# Mutating an antibody against asparaginase

The target is asparaginase, an enzyme that hydrolyses asparagine. The site considered here spans helices, strands and loops, with much of it near the C-terminus.

Target sequence: MPVPRGGRRSARGSGGPTLQAESQSEATSVKITVICTGGTIDKDYSCDLGGYNFEVGEPAVKRVLDRLRSVNFQYEVHSVVRKDSLDMTPEDRQAIAQACRECVDDRILVTHGTDTMLETAAVLSAIGGKTIVMTGAMRPEKFADSDAQFNFGLAVGALNVLPPGVYVAMSGRVYPWNRCRKDRRTEMFVESQG

Starting antibody Fv: VH: EVQLVQSGAEVKKPGESLKISCKGSGYDFIFYEIGWVRQMPGKGLEWMGIIFPIDSDIRYSPSFQGQVTISADKSITTAYLQWSSLKASDTAMYYCARSSNNIPSEGNFLWGQGTLVTVSS VL: DIVMTQTPLSSPVTLGQPASISCRSSQSVLTGRGHTFLSWLQQRPGQPPRLLIYEASKRASGVPDRFSGSGAGTDFTLKISRVEAEDVGVYYCMQDLDYPFTFGGGTKVEIK

Structure prediction before any mutation:
């Protein structure tokens, strides 16, 4: 039985080109920077002498990513602000924007409280050349019935396919930041009428 | 300082047009609704309609649909209420009020000082 | 439309005595996440309306603690524990949950 002579090309192909292609594919791996700013998604109990307080804590996205076992993208997580979005100042929103500008990566996920998410999005909209998707949760990630994991997956999916701009991934939809609003009665993000 | 400043009092005749203004300052104008409220002499408050300046979405009370035009100019942070043809029954005090489509908060109910419109022959 | 029914229409009160104003909405103004879109406004003679109470029971900044709001669902109450001369005016309840936003008919508080 003849031994395949294409083994040199196949050996380089099976050992060399395939390994080189995998190395080159790994060098082109998608990288996502996650900027965490607080909000309901990050609420957790904290202990003190008087009992437990339910407040903004460590970024929930770290727990979400840790549970996934296997993802085909690289990521870094940075906690920039730890506030309910109603407590944010203009200086906080500028700090978030600065963190986004300093990112080397062009794909940025921002976790944010839902009540003033669009105010921060407006500040971020001045940043060119980046795809920025904002998300949060209506229920804390620690709750079994939370929308946090769903919204995070929606935001990651949007980062893979959307052109540069600022977007909101909430309520099962992805909107340009200036084409949605939070509905009073349902507290969902819905498309703006205009 | 966060405030709504309305245009001055108007004395008009029936059939004339009118546009009154409400300028918001000290806050990020596009993220708050501006509503218009009529108060006829000796009467209560009537919500006329509202505009969302970010996308120019306008909602009218059914009683005022087609009777007035609400608009805004984001570049000068100003909302408007407009009549194409005034009637004597339009004589009233007109207020603008800021609100938010978020959760209730004390910062979301800011009233202008009012614009008195008098329509008489 | 959510109809706001306010009683009484007039509340003449002896100085220093309490006043109580009721407001009933035709539908709940409570969201599923627990926010109540019910406010109380004060309009002193010759002045624009002023926010007193938001979310049914929360006093706005600068509002004296003699004003209190209570209620849930569709039935709401504004109380003035000791009426002062400066409290003369018309009081309105208001909902801003559903368009069109609607007001109660008003309650005139006056010193008798």
């Amino acid at each position: 039985m003849p031994v395949p002579r294409g083994g040199r090309r196949s050996a380089r192909g099976s050992g060399g080109p395939t390994l080189q292609a995998e190395s080159q594919s790994e060098a082109t791996s998608v990288k996502i920077t996650v900027i965490c700013t607080g909000g309901t998604i990050d609420k957790d109990y904290s202990c003190d002498l008087g009992g437990y307080n339910f407040e903004v804590g460590e970024p929930a996205v770290k727990r979400v990513l840790d549970r996934l076992r296997s993802v085909n993208f690289q990521y870094e997580v940075h906690s920039v602000v730890r506030k309910d979005s109603l407590d944010m100042t203009p200086e906080d929103r500028q700090a978030i924007a600065q963190a986004c500008r300093e990112c080397v990566d062009d794909r940025i996920l921002v976790t944010h409280g839902t009540d003033t998410m669009l105010e921060t999005a407006a500040v971020l909209s001045a940043i060119g050349g980046k795809t920025i998707v904002m998300t949060g949760a209506m229920r804390p990630e620690k709750f079994a019935d939370s929308d946090a994991q769903f919204n995070f997956g929606l935001a990651v999916g949007a980062l893979n396919v959307l052109p540069p701009g600022v977007y909101v991934a909430m309520s099962g939809r992805v909107y340009p930041w200036n084409r949605c609003r939070k509905d009073r009665r349902t507290e969902m993000f819905v498309e703006s009428q205009g | 300082e966060v405030q709504l400043v309305q245009s001055g009092a108007e004395v008009k005749k029936p059939g004339e047009s009118l546009k009154i203004s409400c300028k918001g300052s000290g806050y990020d104008f596009i993220f708050y609704e501006i509503g218009w409220v009529r108060q006829m002499p000796g009467k209560g408050l009537e919500w006329m309609g509202i505009i969302f300046p970010i996308d120019s979405d306008i909602r009218y009370s059914p009683s005022f649909q087609g009777q007035v035009t609400i608009s805004a100019d984001k570049s000068i942070t100003t909302a408007y209420l407009q009549w194409s043809s005034l009637k004597a029954s339009d004589t009233a005090m007109y207020y603008c009020a800021r609100s938010s489509n978020n959760i209730p908060s004390e910062g979301n109910f800011l009233w202008g000082q009012g614009t008195l419109v008098t329509v008489s022959s | 439309d959510i109809v706001m029914t306010q009683t009484p229409l007039s509340s003449p009160v002896t100085l220093g005595q309490p006043a109580s104003i009721s407001c009933r909405s035709s539908q709940s103004v409570l969201t599923g996440r627990g926010h109540t879109f019910l406010s109380w406004l004060q309009q002193r003679p010759g002045q624009p309306p002023r926010l007193l109470i938001y979310e049914a029971s929360k006093r706005a900044s600068g509002v004296p603690d003699r004003f209190s709001g209570s209620g849930a669902g569709t039935d709401f109450t504004l109380k003035i524990s000791r009426v002062e001369a400066e409290d003369v005016g018309v009081y309105y309840c208001m909902q801003d949950l559903d368009y069109p936003f609607t007001f109660g008919g008003g309650t005139k508080v006056e010193i008798k």

Numbering is sequential along each chain. Antibody residues are marked heavy or light; all others are the target's. Nothing here is measured: structures and binding outcomes alike are computed.

## 1. Heavy D57Y

The starting design has no reliable pose, so the contacts of heavy D57 are unknown. What's the likely effect of D to Y at heavy position 57?

Likely a loss in binding. The variant cannot be placed reliably either, leaving no contacts to explain it.

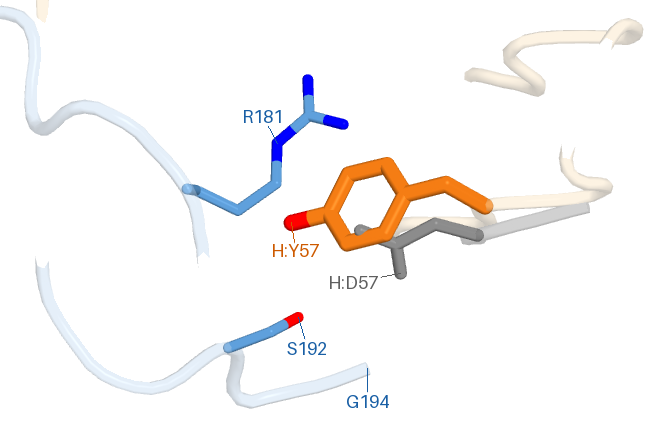
Heavy D57Y, with the old binder laid onto the new pose, shows the old side chain gray, the new orange, and target R181, S192 and G194 blue. Dashes in these pictures mark polar contacts in a single prediction; only those that persist from model to model count as bonds in the text.

## 2. Heavy I54L

Heavy I54 likewise has no known partners. With I to L at heavy position 54, is the variant going to bind worse?

No, far better by prediction, and it becomes the incumbent, the best design so far. A credible pose appears, with heavy L54 in CDR-H2 resting against W177 and N178. The two side chains are equal in size, so leucine's branching probably fits better.

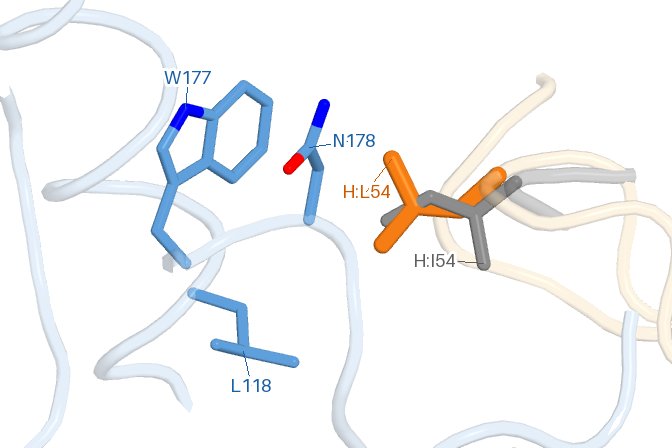
Heavy I54L beside target L118, W177 and N178.

## 3. Heavy D55N and light F37L

Heavy D55 hydrogen-bonds to S192, and light F37 in CDR-L1 lies against R184. What do D to N at heavy position 55 and F to L at light position 37 do to affinity?

Nothing meaningful; predicted affinity holds steady, and the incumbent stays. Heavy N55 keeps the bond, while light L37 only grazes R184. Gains elsewhere, including a bond from heavy S99 to R184, may offset lost light-chain packing.

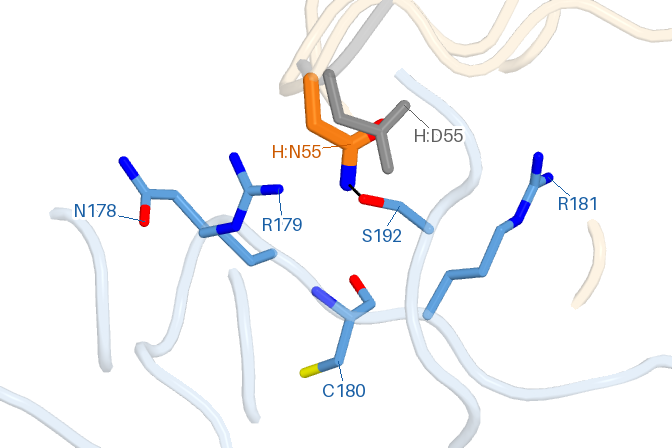
Heavy D55N beside target N178, C180 and S192.

## 4. Heavy N101I

Heavy N101 in CDR-H3 only brushes R181, K182 and R184. Is N to I at heavy position 101 likely to harm binding?

No, it is likely neutral, and is not kept. Isoleucine makes the same faint contacts, so little seems gained or lost.

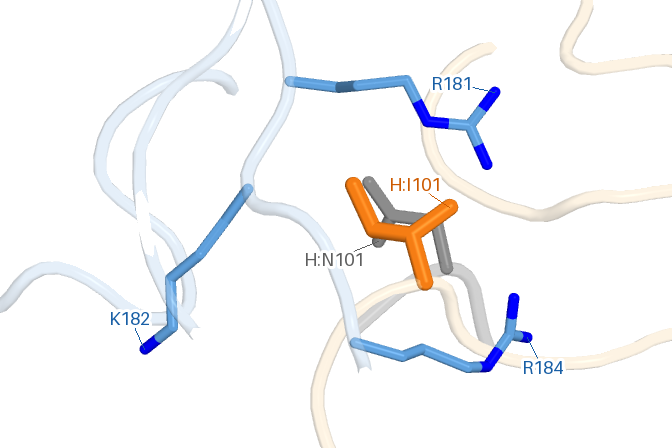
Heavy N101I beside target R181, K182 and R184.

## 5. Heavy D55N

Heavy D55 touches and hydrogen-bonds to S192. What's the likely effect of D to N at heavy position 55 alone?

Likely no real change in binding, so aspartate stays. The similarly shaped amide preserves the S192 bond and adds one to the C180 backbone, apparently without net benefit.

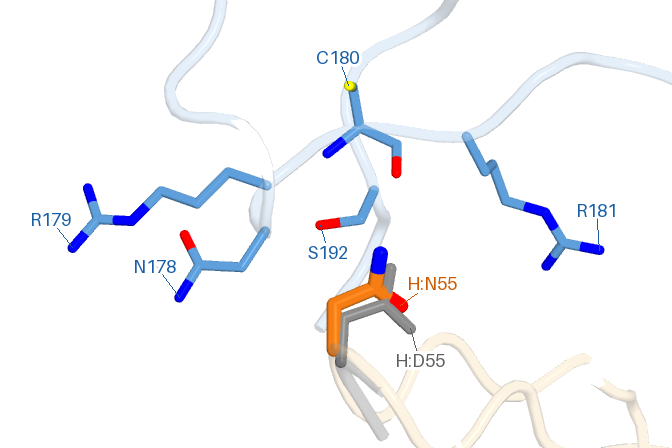
Heavy D55N near target C180, R181 and S192.

## 6. Heavy F31R

Heavy F31 in CDR-H1 nestles against L118, E119, A122 and W177. With F to R at heavy position 31, is the variant going to bind worse?

Yes, far worse in the prediction, and no dependable pose remains. Despite the nearby E119, this largely nonpolar patch probably suits a ring much better than a charge.

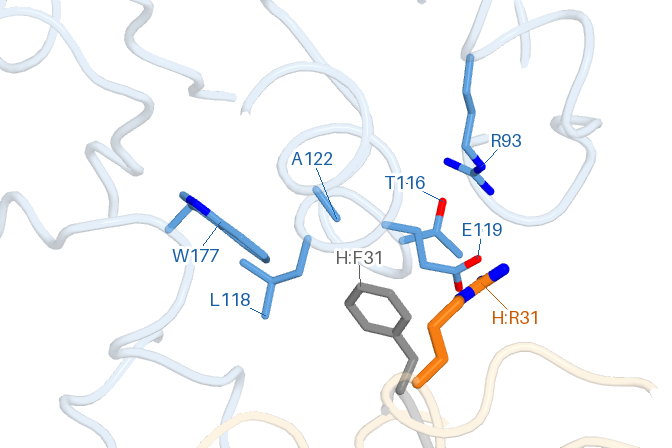
Heavy F31R, laid onto the earlier design's pose, near target L118, E119, A122 and W177.

## 7. Heavy S100L

Heavy S100 in CDR-H3 hydrogen-bonds to R184 through its own backbone. What does S to L at heavy position 100 do to affinity?

It lowers predicted affinity. The bond survives, so the contacts don't explain the loss; leucine may be too bulky here.

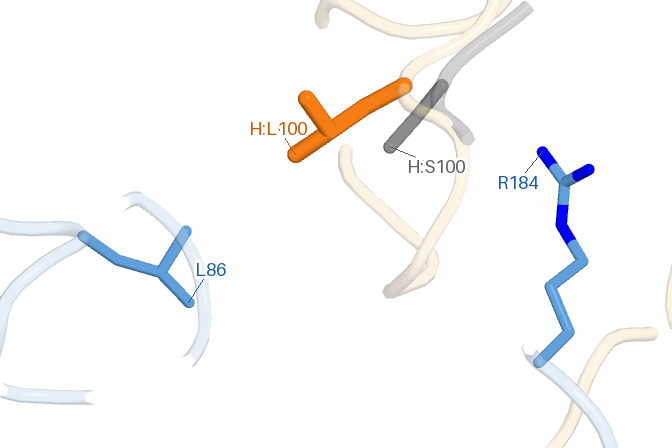
Heavy S100L beside target L86 and R184.

## 8. Light F37W

Light F37 rests against R184. Is F to W at light position 37 likely to harm binding?

No, it is likely beneficial, and this variant becomes the incumbent. Light W37 keeps the contact, while heavy N101 now meets R184 and bonds to the K182 backbone. The broader ring plausibly gives arginine's flat charged group more surface to lie on.

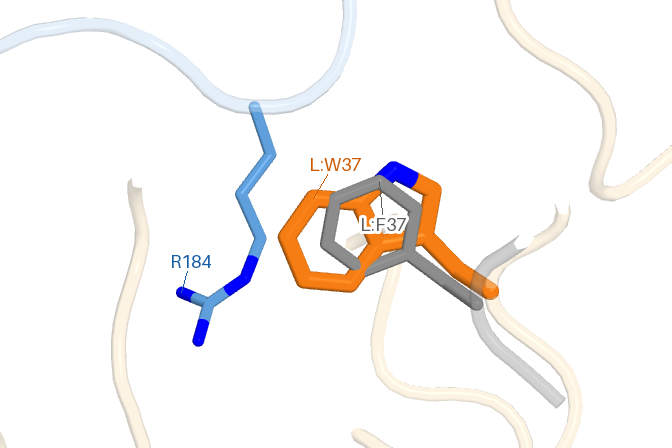
Light F37W beside target R184.

## 9. Light F101I

Light F101 in CDR-L3 also presses against R184. What's the likely effect of F to I at light position 101?

Likely a loss in binding. Isoleucine hardly reaches R184, and light Y99 loses hydrogen bonds to R181 and R184. The ring may both cradle the arginine and position that tyrosine.

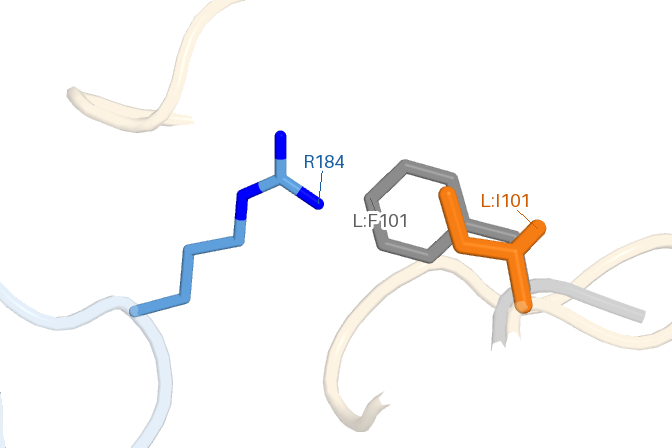
Light F101I beside target R184.

## 10. Light W37L

Light W37 lies against R184. With W to L at light position 37, is the variant going to bind worse?

Yes, it is predicted to. Leucine only skims R184, which also loses its contact with light L97 and its bond to light Y99. Since leucine and phenylalanine appear comparable in trials 3 and 5, tryptophan's size probably matters beyond aromaticity alone.

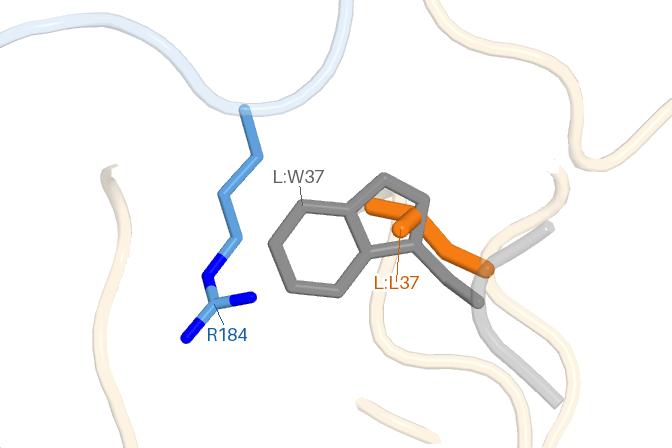
Light W37L beside target R184.

## 11. Heavy D55N and light G32K

Heavy D55 bonds to S192, and light G32 in CDR-L1 just brushes E187. What do D to N at heavy position 55 and G to K at light position 32 do to affinity?

They raise predicted affinity, and both enter the incumbent. Heavy N55 keeps its bond and adds others to the backbones of N178, S192 and G194. Light K32 still scarcely meets E187, though it might attract it from a distance. Heavy D55N alone is neutral in trial 5 and the lysine is untested alone, so the credit stays with the pair.

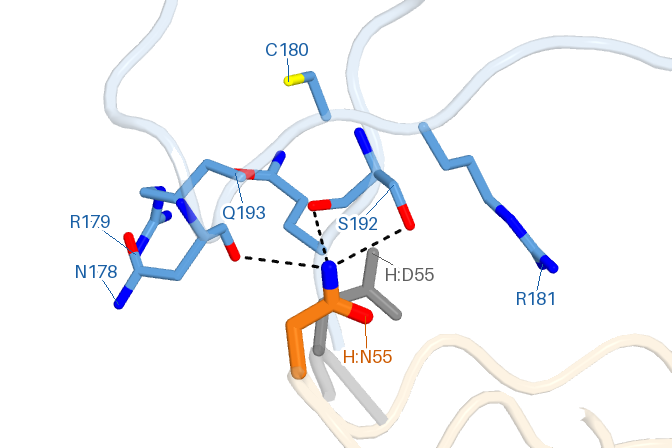
Heavy D55N beside target N178, S192 and Q193.

## 12. Light S28G and light L97F

Light S28 in CDR-L1 grazes R185, while light L97 in CDR-L3 contacts R184 and R185. Are S to G at light position 28 and L to F at light position 97 likely to harm binding?

Yes, likely harmful. Glycine makes no lasting contact, phenylalanine retains only R185, and heavy N55 loses bonds to the target backbone. A looser loop or an ill-fitting ring could be responsible.

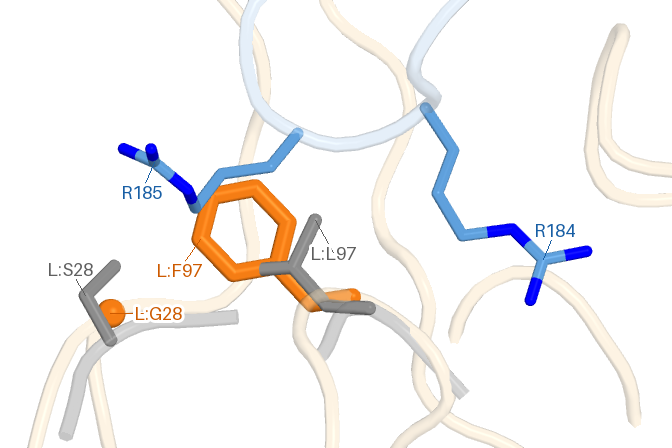
Light L97F and S28G beside target R184 and R185.

## 13. Heavy F52N and heavy D57Q

In CDR-H2, heavy F52 leans on R181 and heavy D57 bonds to S192. What's the likely effect of F to N at heavy position 52 with D to Q at heavy position 57?

Likely a large loss in binding. Heavy Q57 keeps the S192 bond, but heavy N52 loses steady contact, and the salt bridge from heavy E33 to R181 disappears. A weakened hold on R181 is a plausible cause, though neither mutation is tested alone.

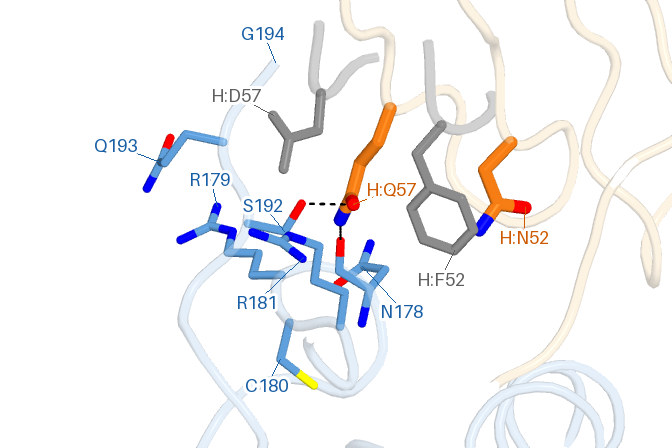
Heavy D57Q and F52N beside target R181, S192 and Q193.

## 14. Heavy N101E

Heavy N101 now touches R184 and bonds to the K182 backbone. With N to E at heavy position 101, is the variant going to bind worse?

Yes, far worse as modelled. Glutamate trades those contacts for a salt bridge with R181, and heavy N55 loses bonds to the target backbone. Isoleucine is tolerated in an earlier incumbent, so the trouble may be a misplaced charge more than the missing amide.

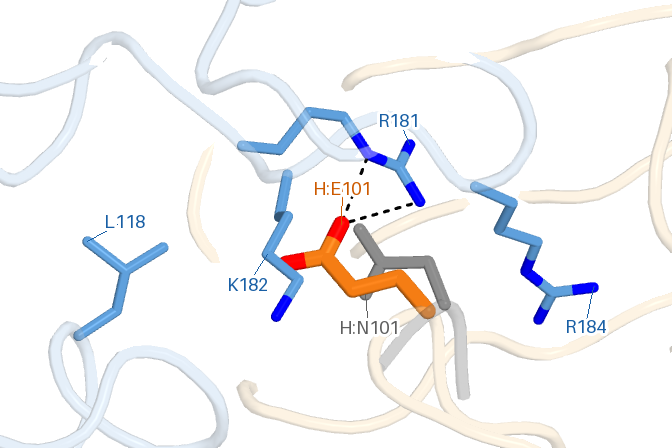
Heavy N101E beside target R181, K182 and R184.

## 15. Light F101L

Light F101 still sits against R184. What does F to L at light position 101 do to affinity?

It sharply lowers predicted affinity. Leucine makes only glancing contact, and light Y99 again loses its R184 bond. Both aliphatic replacements fall short, suggesting that the aromatic face matters beyond hydrophobicity.

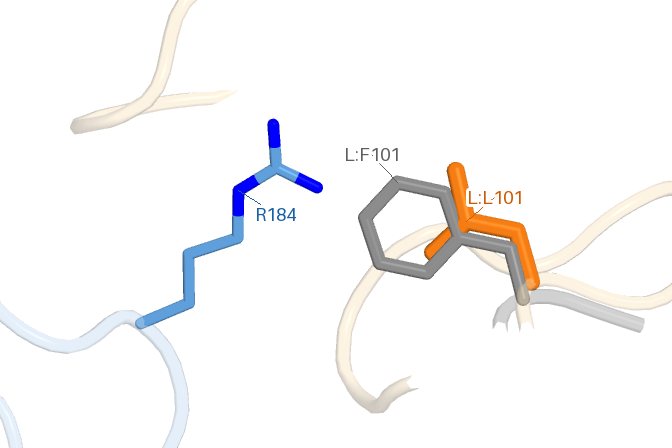
Light F101L beside target R184.

## 16. Light R33H and light D98K

Light R33 in CDR-L1 contacts M138 and E187, close to the like-charged K182. Light D98 in CDR-L3 forms a salt bridge with R185. Are R to H at light position 33 and D to K at light position 98 likely to harm binding?

Yes, likely very harmful. Histidine keeps the packing and adds a bond to E187, while lysine touches R185 without the salt bridge. Reversing a charge beside arginine is the more obvious suspect, but the two effects cannot be separated.

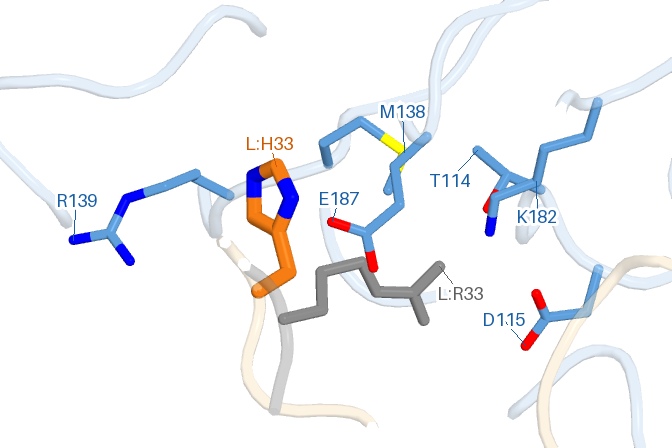
Light R33H beside target M138, K182 and E187.

## 17. Heavy S56T

Heavy S56 in CDR-H2 makes faint contact with Q193 and G194. What's the likely effect of S to T at heavy position 56?

Likely a loss in binding. Threonine's contacts are equally faint, but heavy N55 exchanges its bonds to the N178 and S192 backbones for one to C180. The added branch may shift the loop.

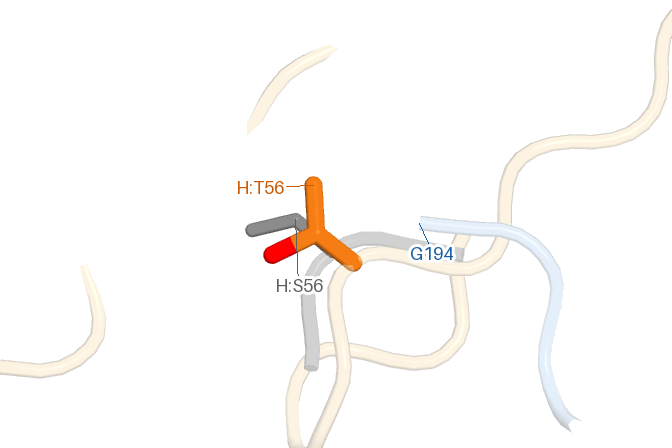
Heavy S56T beside target G194.

## Which design ranks best?

The incumbent from trial 11, carrying heavy I54L and D55N with light G32K and F37W, is predicted to bind far better than the start.

Final sequence: VH: EVQLVQSGAEVKKPGESLKISCKGSGYDFIFYEIGWVRQMPGKGLEWMGIIFPLNSDIRYSPSFQGQVTISADKSITTAYLQWSSLKASDTAMYYCARSSNNIPSEGNFLWGQGTLVTVSS VL: DIVMTQTPLSSPVTLGQPASISCRSSQSVLTKRGHTWLSWLQQRPGQPPRLLIYEASKRASGVPDRFSGSGAGTDFTLKISRVEAEDVGVYYCMQDLDYPFTFGGGTKVEIK

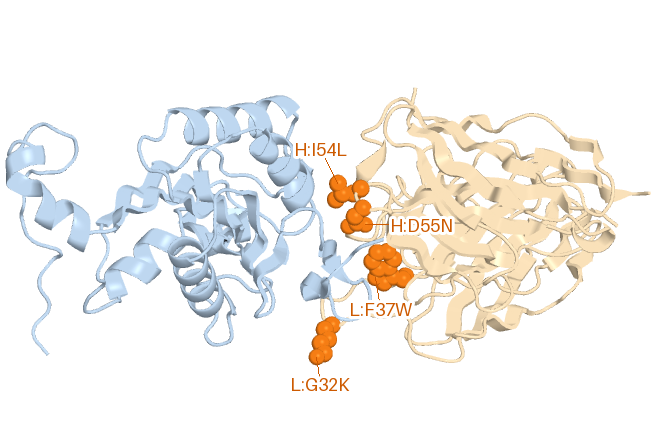
The whole final complex, with the target pale blue, the binder pale orange, and side chains that differ from the start as orange spheres.

## What does this target want from a binder?

The predictions favor aromatic faces against the target's arginines: tryptophan at light 37 and phenylalanine at light 101 for R184, and probably phenylalanine at heavy 52 for R181. Acidic residues complete the modelled grip, with heavy E33 pairing with R181 and R184, light D96 with R184, and light D98 with R185.

For the patch around L118 and W177, they favor nonpolar side chains: phenylalanine at heavy 31 and leucine at heavy 54. Near the target's tail, they favor small polar residues at heavy 55 to 57, with heavy N55 accompanied by light K32.

They disfavor aliphatic replacements for the rings around R184, arginine at heavy 31, extra bulk at heavy 56 or 100, and possibly a positive charge at light 98. Even on this arginine-rich site, glutamate at heavy 101 is predicted to cost more than its salt bridge returns.